The target is a RICIN domain-containing protein from Nonomuraea.

Target sequence: MTPVSLLRRLTCLIAAAGLSLGLASSAQATTMLKADPNPAVWSWVDENRTYKIDNVVTGGHLVPEGWGLNSTEGLPIYSAVSDAGNGWKFQQRRHSDGWAYHQIKNIHTNRCIKPGPLGGLNRTLVIQVACNTSDSSQYWRVERSPYNRDEVQFVNHSSGEAFRPWTDVNVDQWVFLTNPGVRATYWALDAV

Starting minibinder sequence: SAEIIKEIYRAFRKNPGDTEALKAFVRELFRKNKLSEEDISFAMMMANKYSPEVIPEIDEQVRK

Computed backbone of the complex, before any changes:
Amino acid sequence: MTPVSLLRRLTCLIAAAGLSLGLASSAQATTMLKADPNPAVWSWVDENRTYKIDNVVTGGHLVPEGWGLNSTEGLPIYSAVSDAGNGWKFQQRRHSDGWAYHQIKNIHTNRCIKPGPLGGLNRTLVIQVACNTSDSSQYWRVERSPYNRDEVQFVNHSSGEAFRPWTDVNVDQWVFLTNPGVRATYWALDAV
Amino acid sequence: SAEIIKEIYRAFRKNPGDTEALKAFVRELFRKNKLSEEDISFAMMMANKYSPEVIPEIDEQVRK
């Protein structure tokens, strides 16, 4: 029953307070689904790993604009034909509404992503900014596809939206925020 | 369509900053095709990134 299950998980967290332990390991065998009622114990992203992020519709690679410039503050992220700049970490952990949320940081620009301005067609861009642990708009849950366990979408804590490439074609193009669950809002995560 | 998106992408990537060539491309693109809102927004994205001086030509073609 729910209270007993919660107590067992809390007990393991207390025992693992210096731990991060074997209970988390055994949990990954059963609880990588987005509907997990206790997401504080289960996370399928490894905060110590670097990931490549690729769109399941286009095959495009998630990259920051302006890589190599003195400042990329406020510049968009986009889906690209080239894999250069496709290196992401999930950092921080904020628990809300039954989910764990993370900042998504590019390893090359050292910036976190958040909703940006409109970029046309009333489509909200995703931009890179200095990471700010207090900014809830920099937090995203990693939500598994209900139809393919190897696919995820990134749902913004503040807007409840997920991003996808501008078109279904693999070209260099902005991403934009839209309703979660659209086919093109799904991405493959590959640990490097 | 995917082919129109690819055609726009190639034109702007191959001719960055060549304003007159890209304006001519835009005029011909609109003449030969019935462009969707997505096609037009992608052309605007490409112009914004590679050749902002082409934006007024796209706007003019849309108004026709």

All structures and effects on binding described here are computed estimates, and none has been tested experimentally.

Round 1. What does E38R + N48Q do to the starting design? On the binder's third helix, E38 rests against the target's T167, while N48 only grazes the target's W174.

Result: The variant is superior by the score and becomes the working design. R38 keeps the T167 contact and forms a salt bridge with the target's D168. Q48 packs on W174 and hydrogen-bonds to the target's G120 backbone. Binder F42 also gains packing, though I5 and S41 lose some. A complementary charge and a longer amide probably help, but their contributions cannot be separated.

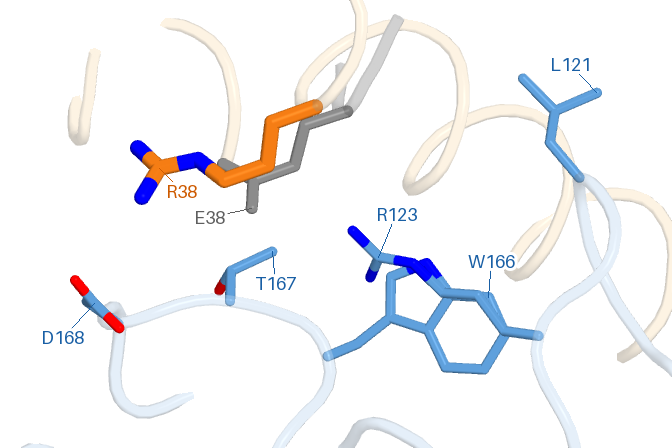
E38R near the target's T167 and D168, with the old side chain gray, the new one orange and target residues blue. Here and below, any dashes link polar atoms that lie close in one sampled model; the text goes by what most predictions agree on, which may be fewer bonds.

Round 2. How does S41I + K49F fare? In helix 3, S41 touches the target's L121 and hydrogen-bonds to its W166. K49 pairs with the target's E65 and lies against W174.

Result: It is far inferior by the score, with no reliable binding pose predicted. Losing serine's hydroxyl, lysine's charge or both may be responsible.

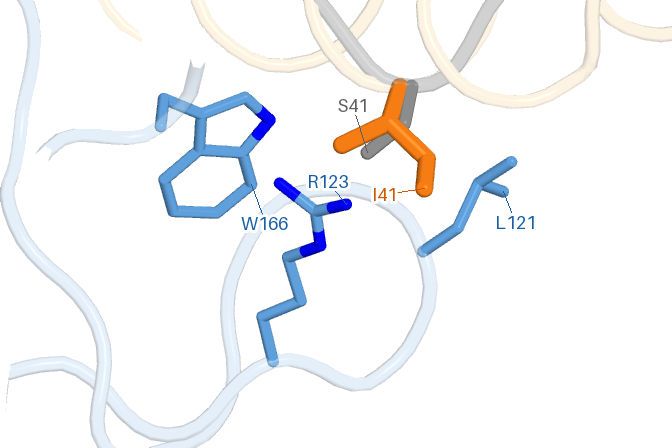
S41I overlaid on the earlier pose, beside the target's L121, R123 and W166.

Round 3. What follows from K6R + D59E, which preserves both charges? K6, in helix 1, packs against the target's V169, and D59, in helix 4, has no lasting target contact.

Result: The score rates this pair superior, and both substitutions are carried forward. R6 still packs on V169 and E59 makes no steady contact, so the contacts leave the gain unexplained.

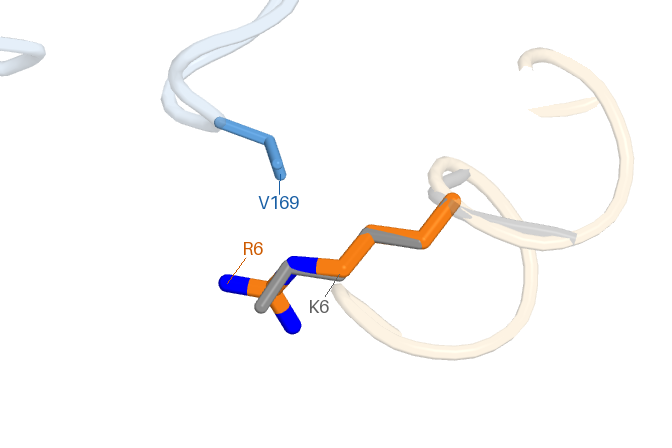
K6R next to the target's V169.

Round 4. What happens with M44G + S51A? M44, in helix 3, lies on the target's G120 and L121, whereas S51 sits in a loop with no consistent target contact.

Result: This variant is superior by the score and takes over as the working design. G44 only brushes G120 and L121, and A51 gains no partner. Binder E37 acquires a salt bridge with the target's R123, while K49 loses its bridge to E65. Removing methionine's bulk may let the helix settle differently, although a role for A51 cannot be excluded.

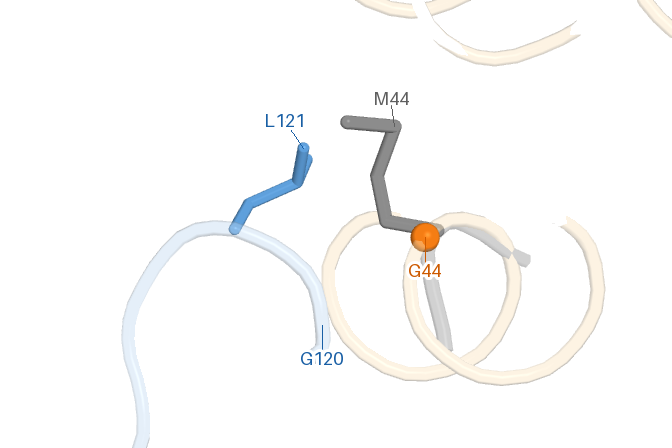
M44G beside the target's G120 and L121.

Round 5. Where does Y9L + E37W lead? Y9, in helix 1, packs on the target's V171 and D172 and hydrogen-bonds to both the side chain and backbone of D172. E37, in helix 3, pairs with the target's R123.

Result: By the score it is far inferior, and the model cannot place the binder confidently. Leucine cannot supply tyrosine's hydrogen bonds and tryptophan cannot form a salt bridge, so either could be at fault.

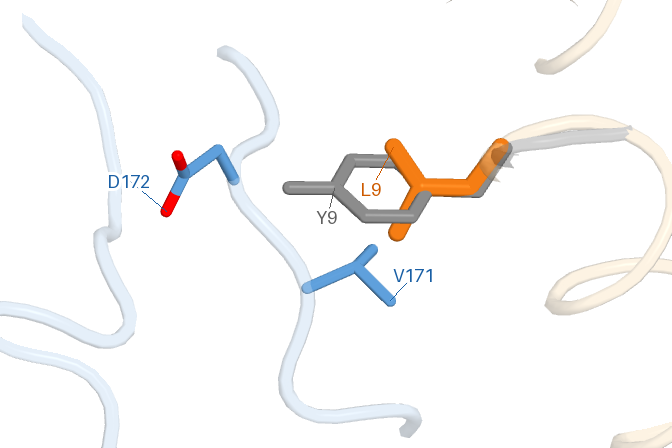
Y9L overlaid on the earlier pose, near the target's V171 and D172.

Round 6. How does S41V + Q48S compare with the working design? Binder S41 now hydrogen-bonds to the target's R123, W166 and G120 backbone. Q48 also bonds to that backbone and packs on W174.

Result: The pair is far inferior by the score. The binder shifts, with V41 packing on the target's L7, L121 and W166, and S48 holding no steady contact. Binder E37 loses its salt bridge and Y9 its bond to the D172 backbone. Hydrophobic packing seems a poor replacement for the hydrogen bonds at these positions.

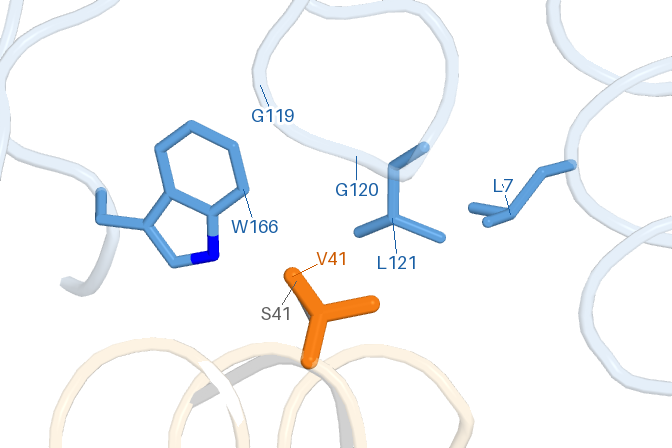
S41V near the target's L7, G120, L121 and W166, with the old binder overlaid on the new pose.

Round 7. What is the effect of shortening two helix 3 side chains with E37S + M45A? E37 pairs with the target's R123, and M45 lies across the target's W166, Q173 and W174.

Result: The score puts this variant down as far inferior. S37 has no stable partner, and A45 touches both tryptophans but no longer Q173. Over in helix 1, R13 loses its salt bridge with the target's D172, and Y9 its bond to that residue's backbone. The longer side chains may help seat the whole binder.

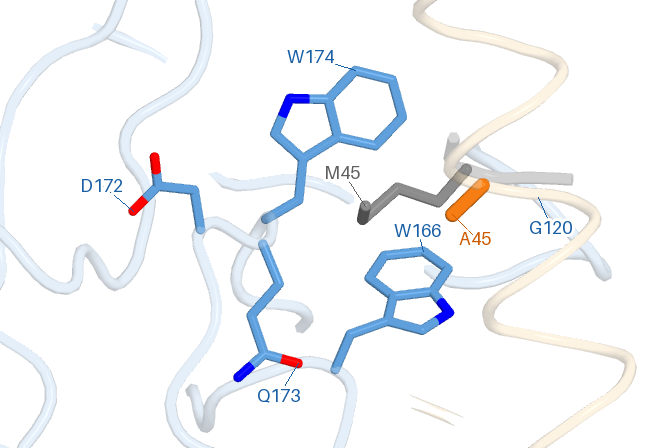
M45A among the target's W166, Q173 and W174.

Round 8. What about R38K + K49G? Binder R38 packs on the target's T167 and pairs with D168, despite lying near the positively charged R123 and R164. Binder K49 rests on the target's W174.

Result: Far inferior by the score. In a shifted pose, K38 keeps the D168 bridge but not the T167 packing, G49 hardly reaches W174, and binder E37 parts from R123. Retaining the charge at position 38 does not rescue this pair, perhaps because packing is lost at both positions.

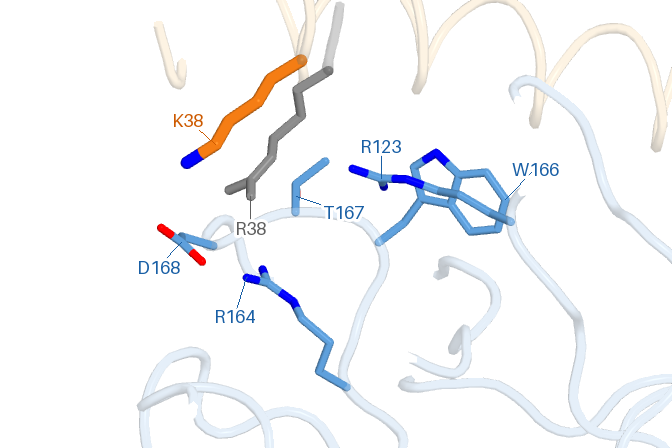
R38K near the target's R123, R164, T167 and D168.

Round 9. How does the design respond to R13F + K49Q? R13, in helix 1, forms a salt bridge with the target's D172, and K49 packs against the target's W174.

Result: The variant proves far inferior by the score and has no dependable pose. Both substitutions remove a positive charge, and phenylalanine's inability to pair with D172 is one plausible cause.

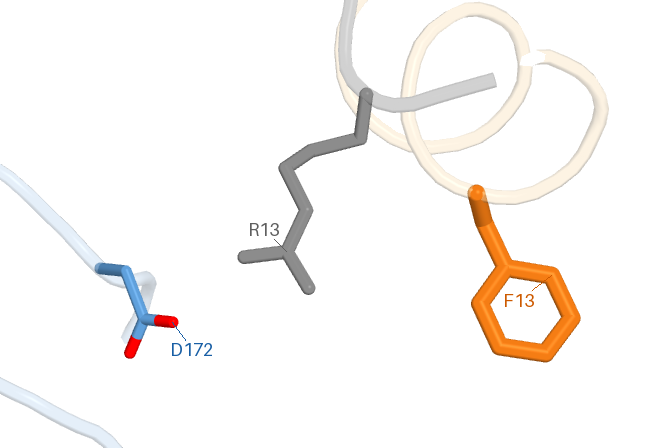
R13F overlaid on the earlier pose, beside the target's D172.

Round 10. What comes of A2K + R13L, both in helix 1? A2 makes only glancing contact with the target's V169, while R13 pairs with D172.

Result: This too is far inferior by the score, and its placement is uncertain. K49 is intact here, which strengthens the suspicion that the R13 salt bridge matters, though K2 could also contribute.

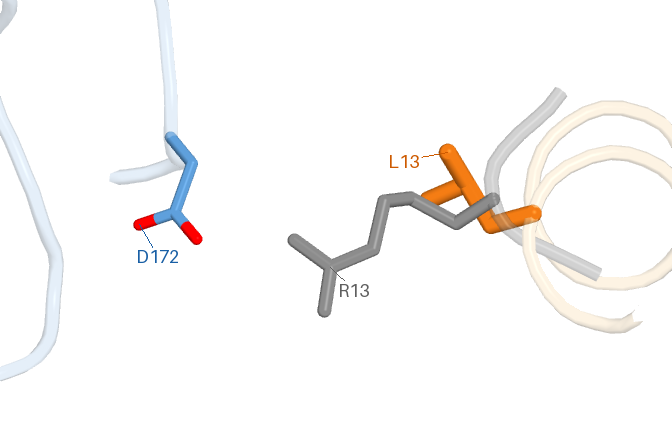
R13L overlaid on the earlier pose, near the target's D172.

Round 11. And R13W + K49E? These replace the binder's arginine facing the target's D172 and its lysine lying on the target's W174.

Result: The score is far inferior, with no convincing pose. Tryptophan offers size but no charge to D172, and E49 might be repelled by the target's E65, which K49 paired with earlier.

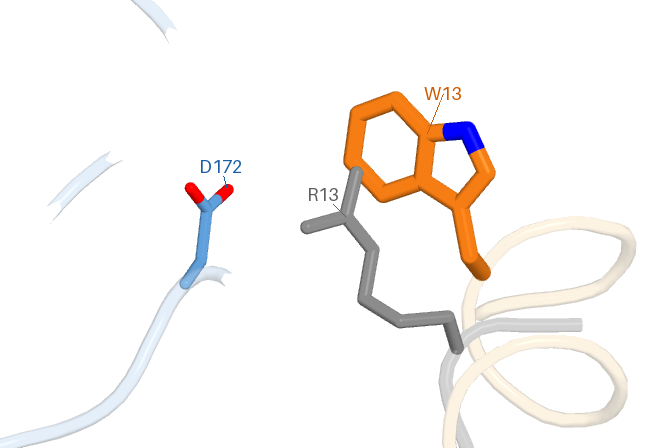
R13W overlaid on the earlier pose, next to the target's D172.

Round 12. What does S41V + E59I do? Binder S41 hydrogen-bonds to the target's G120, R123 and W166, while E59 now just skims the target's L121.

Result: The design is far inferior by the score, and no pose is predicted with confidence. Since E59 contributes little contact, S41V is the likelier cause. Like isoleucine, valine is branched and lacks the hydroxyl this polar site appears to need.

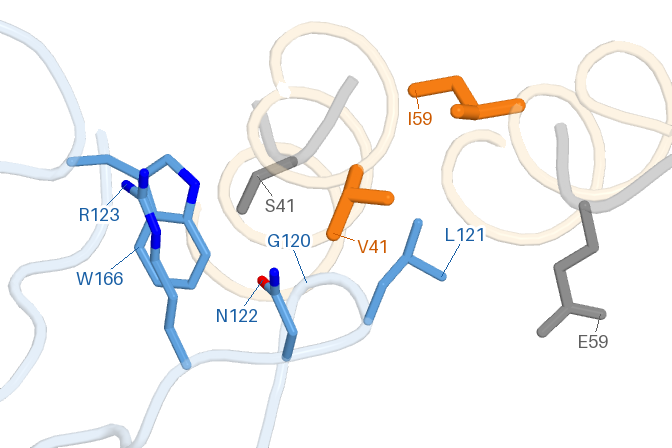
S41V + E59I overlaid on the earlier pose, near the target's G120, L121, R123 and W166.

Round 13. How does R6M + Q48R turn out? Binder R6 packs on the target's V169, and Q48 spans the target's G120 backbone and W174.

Result: It comes out far inferior by the score, without a trustworthy pose. Methionine could in principle still pack on valine, so suspicion leans toward R48, which may fit poorly where the shorter, neutral amide sat.

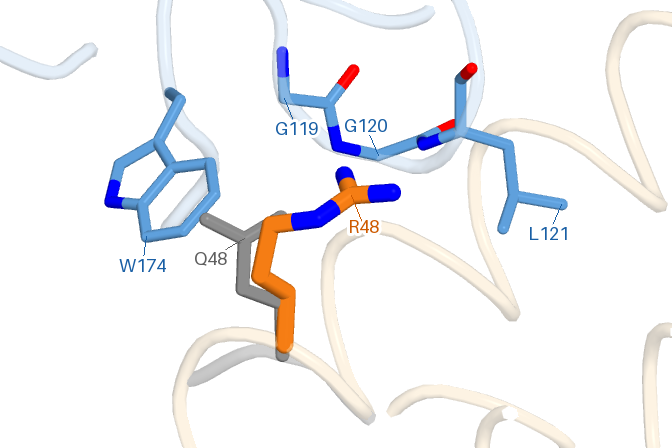
Q48R overlaid on the earlier pose, beside the target's G120 and W174.

Round 14. What happens under R13A + I58Y? Binder R13 pairs with the target's D172, and I58, in helix 4, lightly touches the target's L121.

Result: By the score the variant is far inferior, and its binding mode is unresolved. Alanine gives up the salt bridge, and the larger tyrosine might also crowd L121 or disturb the binder's fold.

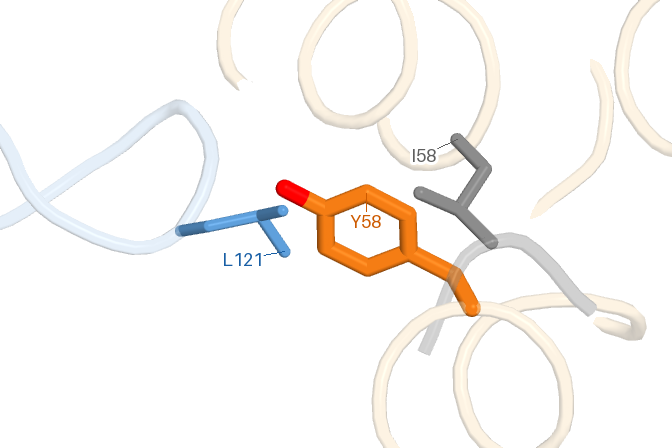
I58Y overlaid on the earlier pose, next to the target's L121.

Round 15. What does I40M + M45F bring to helix 3? I40 is at the edge of contact with the target's L121, while M45 covers the target's W166, Q173 and W174.

Result: A far inferior score, and no reliable pose. A rigid ring may not follow this surface as flexible methionine does, though the effect of M40 is not isolated.

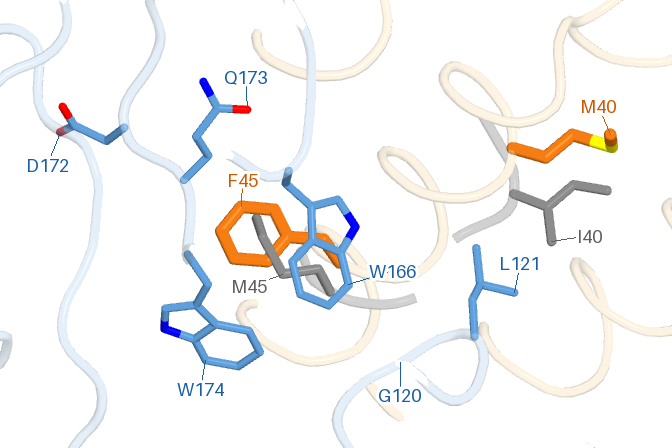
M45F + I40M near the target's L121, W166, Q173 and W174.

Round 16. Where does R13A + R38S leave the design? Binder R13 pairs with the target's D172, and R38 pairs with its D168 while packing on T167.

Result: Far inferior by the score, with the binder's position in doubt. Both aspartates on this target loop lose their positive partners, which is the likely reason.

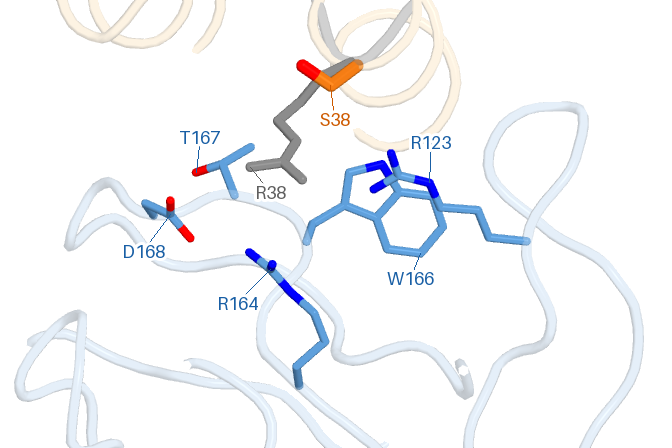
R38S overlaid on the earlier pose, near the target's T167 and D168.

Round 17. How does M45I + Q48F perform? Binder M45 and Q48 both lie on the target's W174, with M45 also touching W166 and Q173, and Q48 bonding to the G120 backbone.

Result: The pair is far inferior by the score and yields no confident placement. Isoleucine may lack methionine's reach, and phenylalanine cannot make glutamine's hydrogen bond.

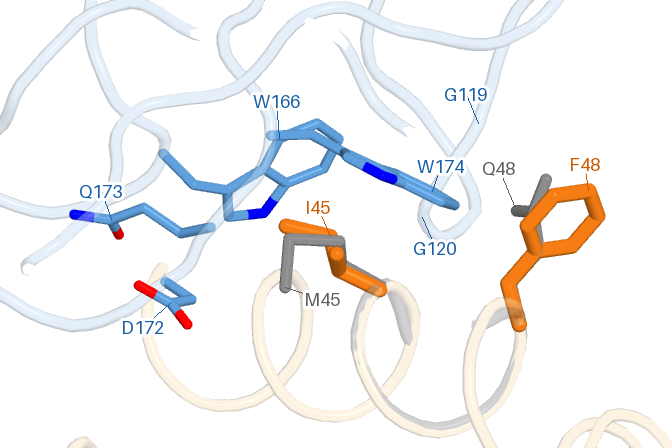
M45I + Q48F overlaid on the earlier pose, near the target's G120, W166, Q173 and W174.

The best design overall is the one from round 4, carrying K6R + E38R + M44G + N48Q + S51A + D59E. It is far superior to the start by the score, and its interface is predicted with confidence.

Final sequence: SAEIIREIYRAFRKNPGDTEALKAFVRELFRKNKLSERDISFAGMMAQKYAPEVIPEIEEQVRK

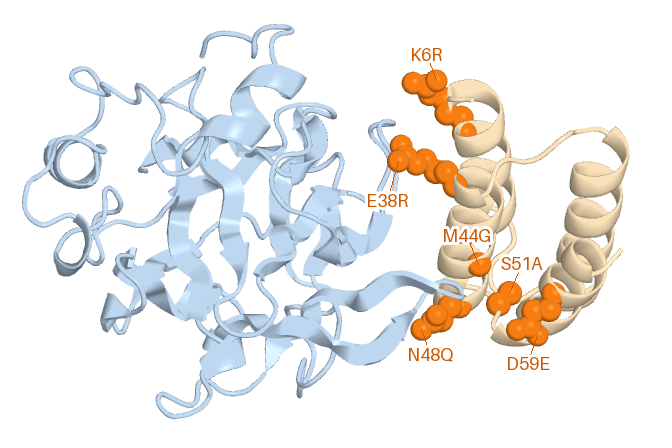
The final complex, with the target pale blue, the binder pale orange and the side chains that differ from the start as orange spheres.

Because every substitution was tested in a pair, the preferences at individual positions are inferences. On helix 1, the predictions favor I5 and R6 packing around the target's V169, a tyrosine at 9 that packs on V171 and hydrogen-bonds to D172, and an arginine at 13 to pair with that same aspartate.

On helix 3, they favor complementary charges, with E37 facing the target's R123 and R38 facing its D168. Position 41 suits a small hydrogen-bonding serine, and glycine is accommodated at 44. F42 packs on the target's W166, T167 and V171, and a flexible methionine at 45 covers W166, Q173 and W174. Glutamine at 48 reaches both the G120 backbone and W174, on which K49 also rests.

The predictions argue against uncharged residues at binder position 13, branched hydrophobic ones at 41, and replacing M45, Q48 or K49 with the alternatives tried. Above all, they discourage trading the hydrogen bonds and salt bridges of this interface for hydrophobic bulk.